# Minibinder substitutions against an acyl-CoA thioesterase

The target was an acyl-CoA thioesterase from Actinomycetes.

Target sequence: MGEVFEYAVHLRWSDADRNGHINNGKFATFAEDARIRWFESLLGGHRDMGSSLILARQEIDYLRQVIVEDEQDLAMTMRCFALSVGRTSTRIREELWGAGDVDGPAAAIECVLVHFDYESASSKPWSDEQREWIEGYLRVEEPAEQGAR

Starting binder sequence: SELEKELRELQAELAEVGKVDEKYDAIISKLVRELLSGKLSPKERAEVQKQIIENEDIQNKPLREYNWLRREIAKVKAEIAEEKSGGGGHHH

Here is the predicted structure of the unmutated complex.
Amino acid sequence: MGEVFEYAVHLRWSDADRNGHINNGKFATFAEDARIRWFESLLGGHRDMGSSLILARQEIDYLRQVIVEDEQDLAMTMRCFALSVGRTSTRIREELWGAGDVDGPAAAIECVLVHFDYESASSKPWSDEQREWIEGYLRVEEPAEQGAR
Amino acid sequence: SELEKELRELQAELAEVGKVDEKYDAIISKLVRELLSGKLSPKERAEVQKQIIENEDIQNKPLREYNWLRREIAKVKAEIAEEKSGGGGHHH
Repeated sequence: MGEVFEYAVHLRWSDADRNGHINNGKFATFAEDARIRWFESLLGGHRDMGSSLILARQEIDYLRQVIVEDEQDLAMTMRCFALSVGRTSTRIREELWGAGDVDGPAAAIECVLVHFDYESASSKPWSDEQREWIEGYLRVEEPAEQGAR
Repeated sequence: SELEKELRELQAELAEVGKVDEKYDAIISKLVRELLSGKLSPKERAEVQKQIIENEDIQNKPLREYNWLRREIAKVKAEIAEEKSGGGGHHH
């Protein structure tokens, strides 16, 4: 089973409305922050304009309300992993988990990212090293039942 | 030789699969350039995004076959090199 990248999300009281509910729009921001930190080493961290990951699609499922009642509720975790790696693209999943959650994430985000070179203005295949790095985060969907699969 | 015939046949198959990959590289590149242009309405942007996903799905369908062909070609090339060095019978 592949690795999972974990990113700490520290909510502020101002992220919640008067009733303690976190605005759903914040989840996309948290996911973007996590992606930036996660892919930092893949892109080298220098000369970002030469290569980039273009967000071609983002889909967000809001699975549970996030309600902030006390300080413990402010600490959340974004869990990130890859669903597939294509020739010039990758499909990823990002999950927002509350402190102490064991039953599932509050939100699930799926993205398609295209590896793109700004100098040639073209999609760009992953290098062998880049592909191996992303593959280290691949997690396959478990079958619904035990059996030959 | 028989190995050289096999190599040519595998290389021809890889070239055909590679043409498909190159086609979709160009299509996806053009679509991403349109996405980045800043000239699309929201509706046009959504359509371009949909087309990127559709072409990415098509491009990656034969990826398993492409990678298998690359491995087979490397094996056959190694076998040819062994025959030319007078060994014969070694395999990798």

All structures and outcomes here were predicted computationally, and none was tested by experiment.

## Asn60Asp

Binder Asn60, in helix 2, lay against target Gly86 and hydrogen-bonded to the neighbouring Arg87 backbone. For Asn60Asp, predicted binding was far lower, so the starting design remained the reference, the best so far. No reliable pose emerged. Aspartate lacks asparagine's hydrogen-bond donor and adds a charge, either of which may have suited this loop poorly.

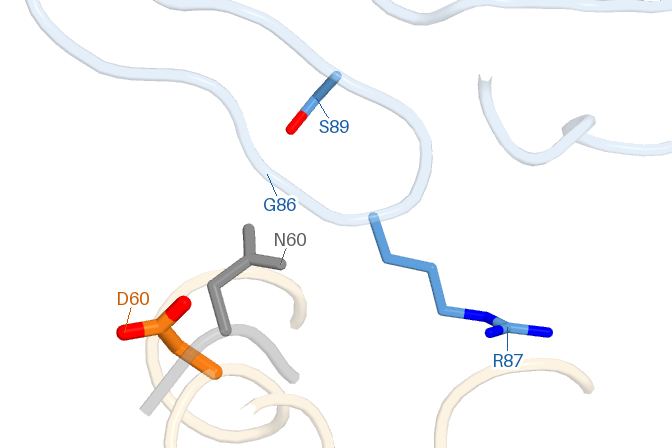
Asn60Asp overlaid on the reference pose near target Gly86, Arg87 and Ser89, with the old side chain gray, the new orange and target residues blue. In every panel, a dashed line is a polar contact in that particular model; some don't hold up in repeat predictions, and the text doesn't count them.

## Leu35Trp and Glu56Asn

Leu35, in helix 1, grazed target Ile54 and Leu55, while Glu56 hydrogen-bonded to target Ser89. Carrying both substitutions, the binder was severely impaired in predicted binding. It could not be placed with confidence. Tryptophan may have been too bulky, but neither change was tested alone.

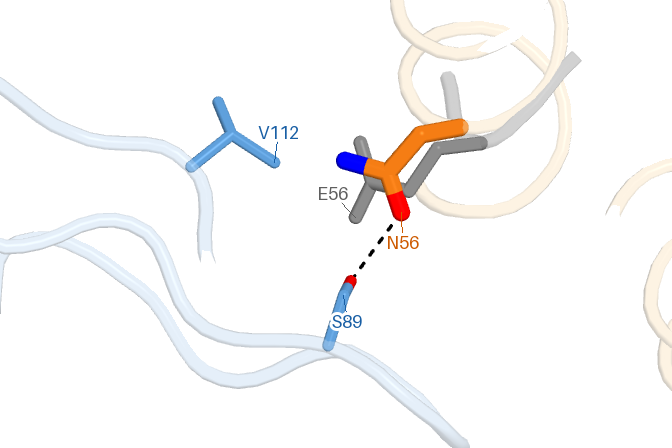
Glu56Asn with target Ser89 and Val112.

## Asp21Glu and Gln59Glu

Asp21 and Gln59, one on each helix, both rested against target Arg87. I'd call this pair a predicted winner, and it became the reference. Both glutamates kept that contact, and binder Asp25 gained a backbone hydrogen bond to target Ser123. Extra negative charge and reach near the arginine plausibly helped.

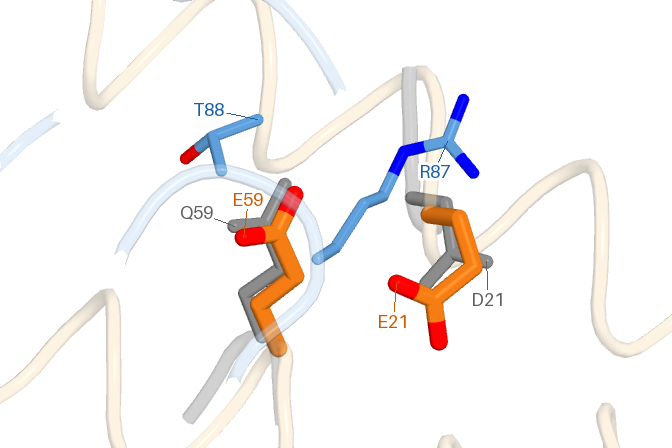
Gln59Glu and Asp21Glu with target Arg87 and Thr88.

## Leu36Ser, Ile53Gln and Leu63Ile

Leu36 covered target Ile54, Phe116 and Tyr118; Ile53 met target Arg57 and Val112; Leu63 touched target Gly86 and Arg87. Next to the reference, this design was predicted to bind far worse. No dependable pose was found. Stripping leucine from a hydrophobic patch was a likely cause, though not an isolated one.

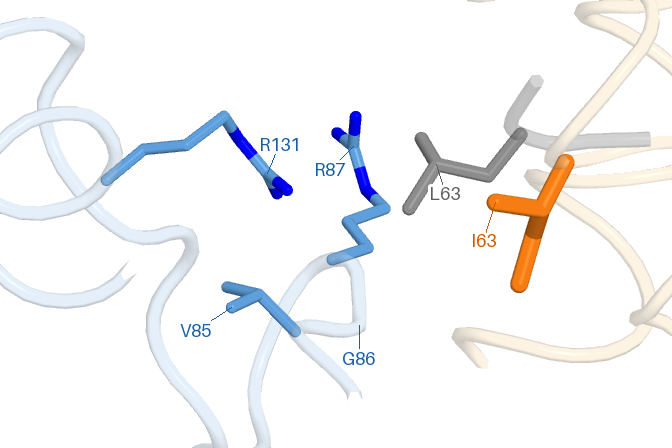
Leu63Ile overlaid on the reference pose near target Val85, Gly86, Arg87 and Arg131.

## Glu56Val

Glu56 hydrogen-bonded to target Thr88 and Ser89. There was reason to expect stronger binding from Glu56Val, and it was kept. Valine still touched Ser89, while binder Glu59 picked up a hydrogen bond to target Thr88. A compact nonpolar group may have fitted this strand better, leaving the polar partner to Glu59.

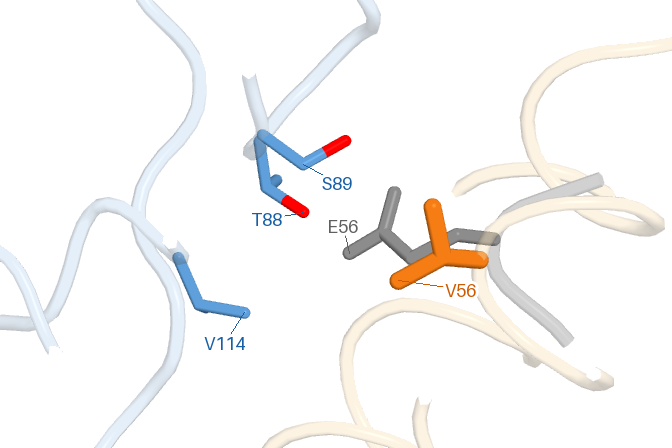
Glu56Val with target Thr88, Ser89 and Val114.

## Ile53Ala, Leu63Thr and Asn67Gln

Ile53 still met target Arg57 and Val112, Leu63 lay on target Gly86 and Arg87, and Asn67 scarcely reached target Arg131. This design was expected to bind more strongly and became the reference. Ala53 retained Arg57, Thr63 retained Gly86, and Gln67 settled against Arg131. Binder Glu21 gained a salt bridge to target Arg87, although Glu59 lost its bond to target Thr88. Two smaller side chains and a longer one may together have seated the helix better.

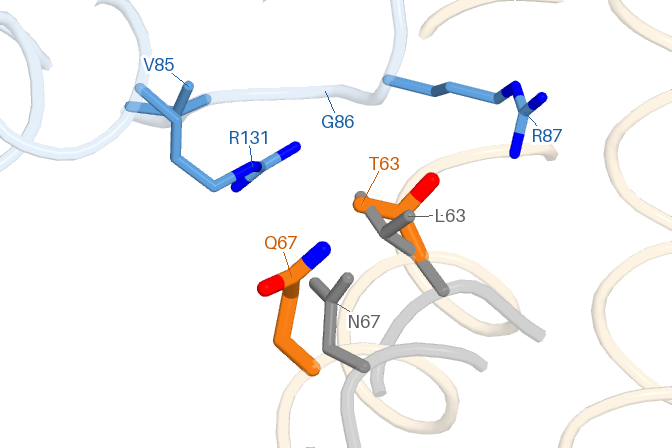
Leu63Thr and Asn67Gln with target Val85, Gly86, Arg87 and Arg131.

## Ala53Thr, Val56Ala and Thr63Asn

Ala53 touched target Arg57, Val56 target Ser89 and Val112, and Thr63 target Gly86. For these substitutions, modelled binding was lower. Thr53 moved onto Val112 and Asn63 hydrogen-bonded to target Arg131, but Ala56 only brushed Ser89. The lost valine packing may have outweighed those gains.

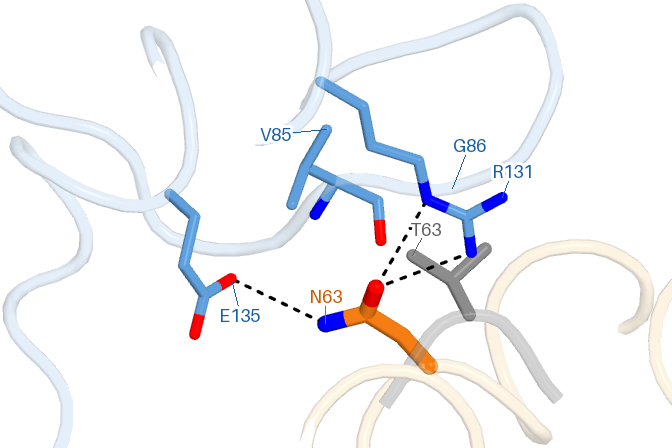
Thr63Asn with target Val85, Gly86, Arg131 and Glu135, the old binder overlaid on the new pose.

## Ser29Arg and Arg64Asn

Ser29 touched target Ser122 and hydrogen-bonded to both backbone and side chain of target Ser123; Arg64 grazed target Gln146. With this pair, the binder was greatly impaired in computed binding. Arg29 kept Ser122 but lost both bonds, while Asn64 met target Val140 and Pro143. The close polar fit at position 29 probably favored a small hydroxyl.

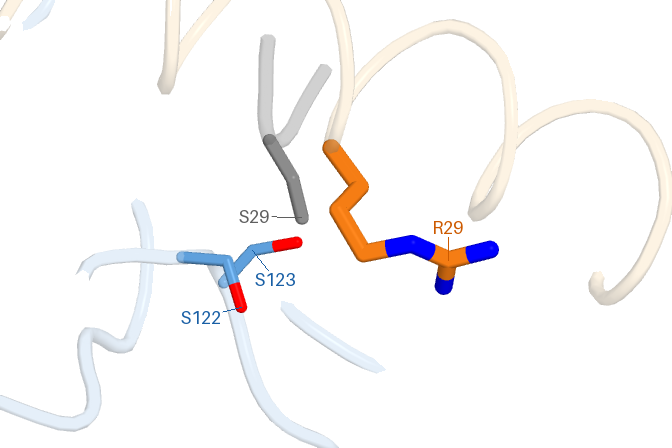
Ser29Arg with target Ser122 and Ser123.

## Ile58Lys and Arg70Lys

Ile58 had no lasting target contact, and Arg70 formed a salt bridge with target Asp128. I'd rate the pair a winner for predicted binding, and both were carried forward. Lys58 also found no regular partner, while Lys70 paired with target Glu135. Binder Glu21 switched its salt bridge from target Arg87 to Arg131, and binder Glu22 reached Arg87. The rearranged charge pairs may explain the gain.

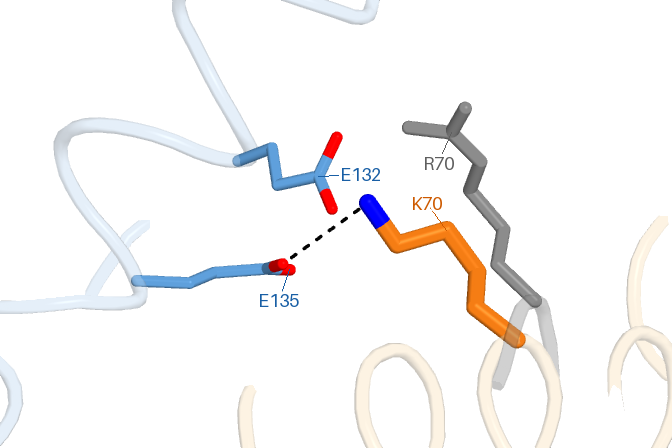
Arg70Lys with target Glu132 and Glu135, the old binder overlaid on the new pose.

## Leu35Pro

Leu35 now rested on target Ala56. Next to the reference, Leu35Pro was predicted to bind worse. Proline lost that contact, and binder Ser29 lost its bond to the target Ser123 side chain. Lacking a backbone amide hydrogen, proline may also have distorted helix 1.

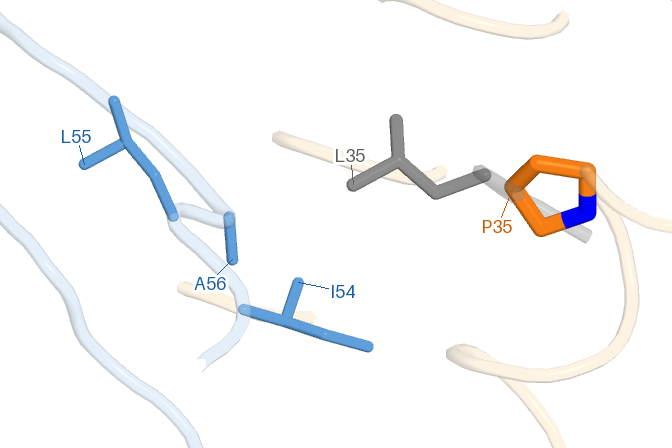
Leu35Pro with target Ile54, Leu55 and Ala56.

## Val56Leu, Glu59Asn and Thr63Asp

Val56 touched target Ser89 and Val112. Glu59 now hydrogen-bonded to the backbones and side chains of target Thr88 and Ser89, and Thr63 to the target Val85 backbone. There was reason to expect weaker binding from this combination. The pose shifted: Leu56 kept only Ser89, Asn59 merely skimmed target Arg87, and Asp63 formed a salt bridge with target Arg131. That bridge apparently could not replace the lost hydrogen bonds.

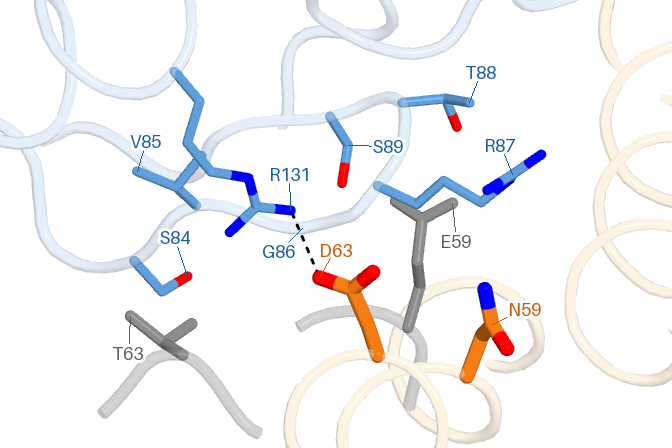
Glu59Asn and Thr63Asp with target Ser84 through Ser89 and Arg131.

## Gln49Leu and Glu59Asp

Gln49 hydrogen-bonded to the target Ala56 backbone, while Glu59 held target Thr88 and Ser89. This design was expected to show much weaker binding than the reference. Leu49 touched Ala56 without bonding, and Asp59 bonded only to the target Arg87 backbone. Aspartate kept the charge but probably lacked the reach, although losing Gln49 could also have mattered.

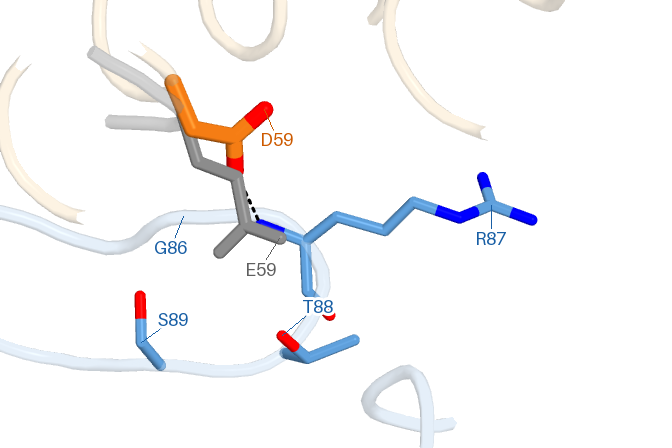
Glu59Asp with target Gly86, Arg87, Thr88 and Ser89.

## Ala53Gln, Arg64Lys and Tyr66Phe

Ala53 lightly touched target Arg57, Arg91 and Val112; Arg64 lay on target Val140, and Tyr66 on target Arg131. For this trio, predicted binding was lower. Gln53 engaged its neighbours more fully and hydrogen-bonded to Arg57, but Lys64 and Phe66 lost their partners, as did binder Glu22. Those losses may have exceeded the local gain.

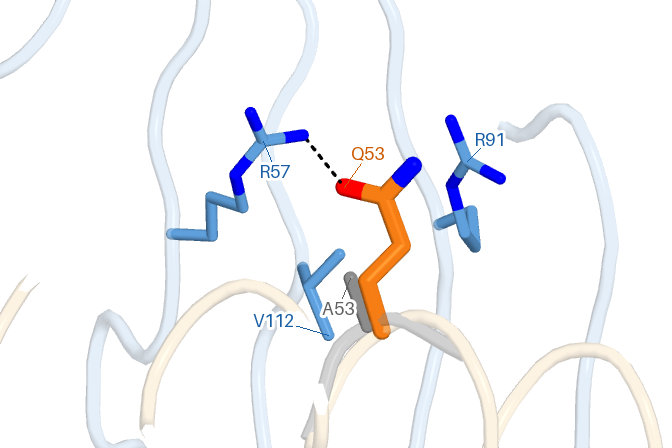
Ala53Gln with target Arg57, Arg91 and Val112.

## Ser29Asn and Asn60Gln

Ser29 bonded to target Ser123, and Asn60 to target Ser84, Ser89 and the Gly86 backbone. Carrying both substitutions, the binder was impaired in modelled binding. Of these hydrogen bonds, Asn29 kept only that to the Ser123 backbone, and Gln60 only that to Ser84. Both sites seemed sensitive to side-chain geometry.

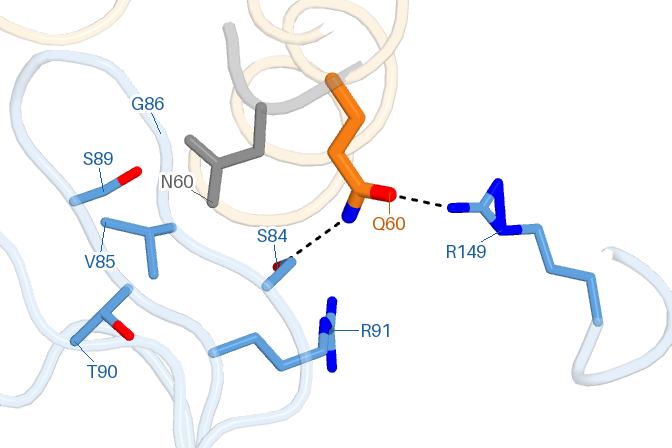
Asn60Gln with target Ser84, Val85, Gly86 and Ser89.

## Asn60Asp, Glu65Asp and Tyr66Phe

Asn60 bonded to target Ser84, Gly86 and Ser89, Glu65 had no consistent partner, and Tyr66 met target Arg131. I'd call this combination a predicted loser. Asp60 only grazed Ser84, and neither Asp65 nor Phe66 held the target. Since Asn60Asp had also fared poorly alone, the missing amide was the likeliest cause.

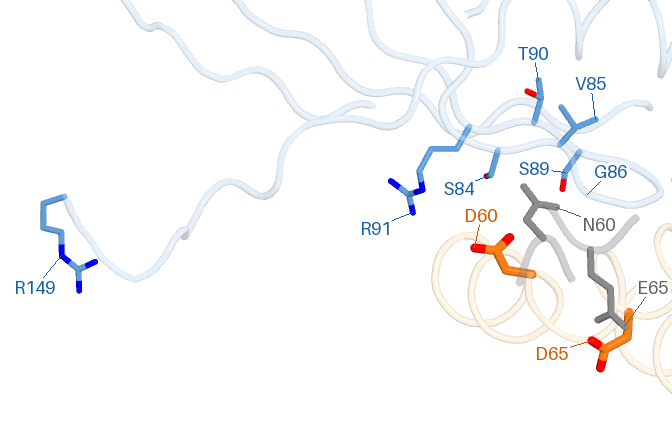
Asn60Asp and Glu65Asp with target Ser84, Val85, Gly86 and Ser89.

## The resulting design

The best design carried Asp21Glu, Ile53Ala, Glu56Val, Ile58Lys, Gln59Glu, Leu63Thr, Asn67Gln and Arg70Lys. It was predicted to bind far better than the start, with a confidently modelled interface.

Final binder sequence: SELEKELRELQAELAEVGKVEEKYDAIISKLVRELLSGKLSPKERAEVQKQIAENVDKENKPTREYQWLKREIAKVKAEIAEEKSGGGGHHH

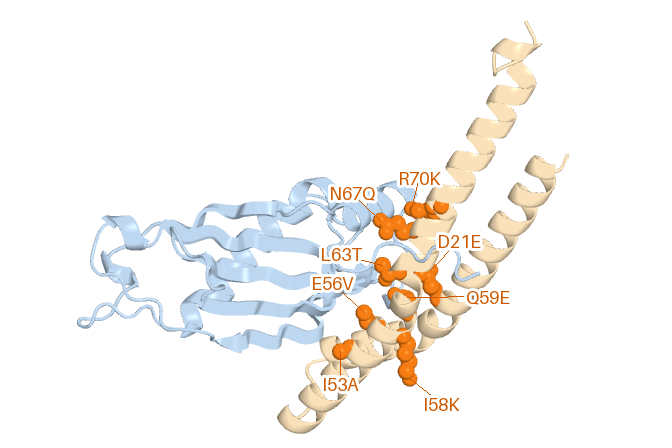
The final complex, with the target pale blue, the binder pale orange and substituted side chains as orange spheres.

## What the predictions favored

On helix 1, the predictions favored nonpolar Ile28, Val32, Leu35 and Leu36 over the target surface formed by Ile54, Ala56, Val114, Phe116 and Tyr118, although positions 28 and 32 were never varied. Small, polar Ser29 suited target Ser123, and acids at binder positions 21, 22 and 25 complemented target Arg87 and Arg131.

On helix 2, they favored compact Val56 beside Glu59, Asn60 and Thr63, which hydrogen-bonded along the target stretch from Ser84 to Ser89. Lys70 supplied a positive partner for target Glu135.

The clearest things to avoid were aspartate at binder position 60 and proline at 35, each tested alone. Less certainly, because they came with other substitutions, the predictions disfavored shortening Glu59, enlarging Ser29 or Asn60, resizing Val56 and making Leu36 small and polar.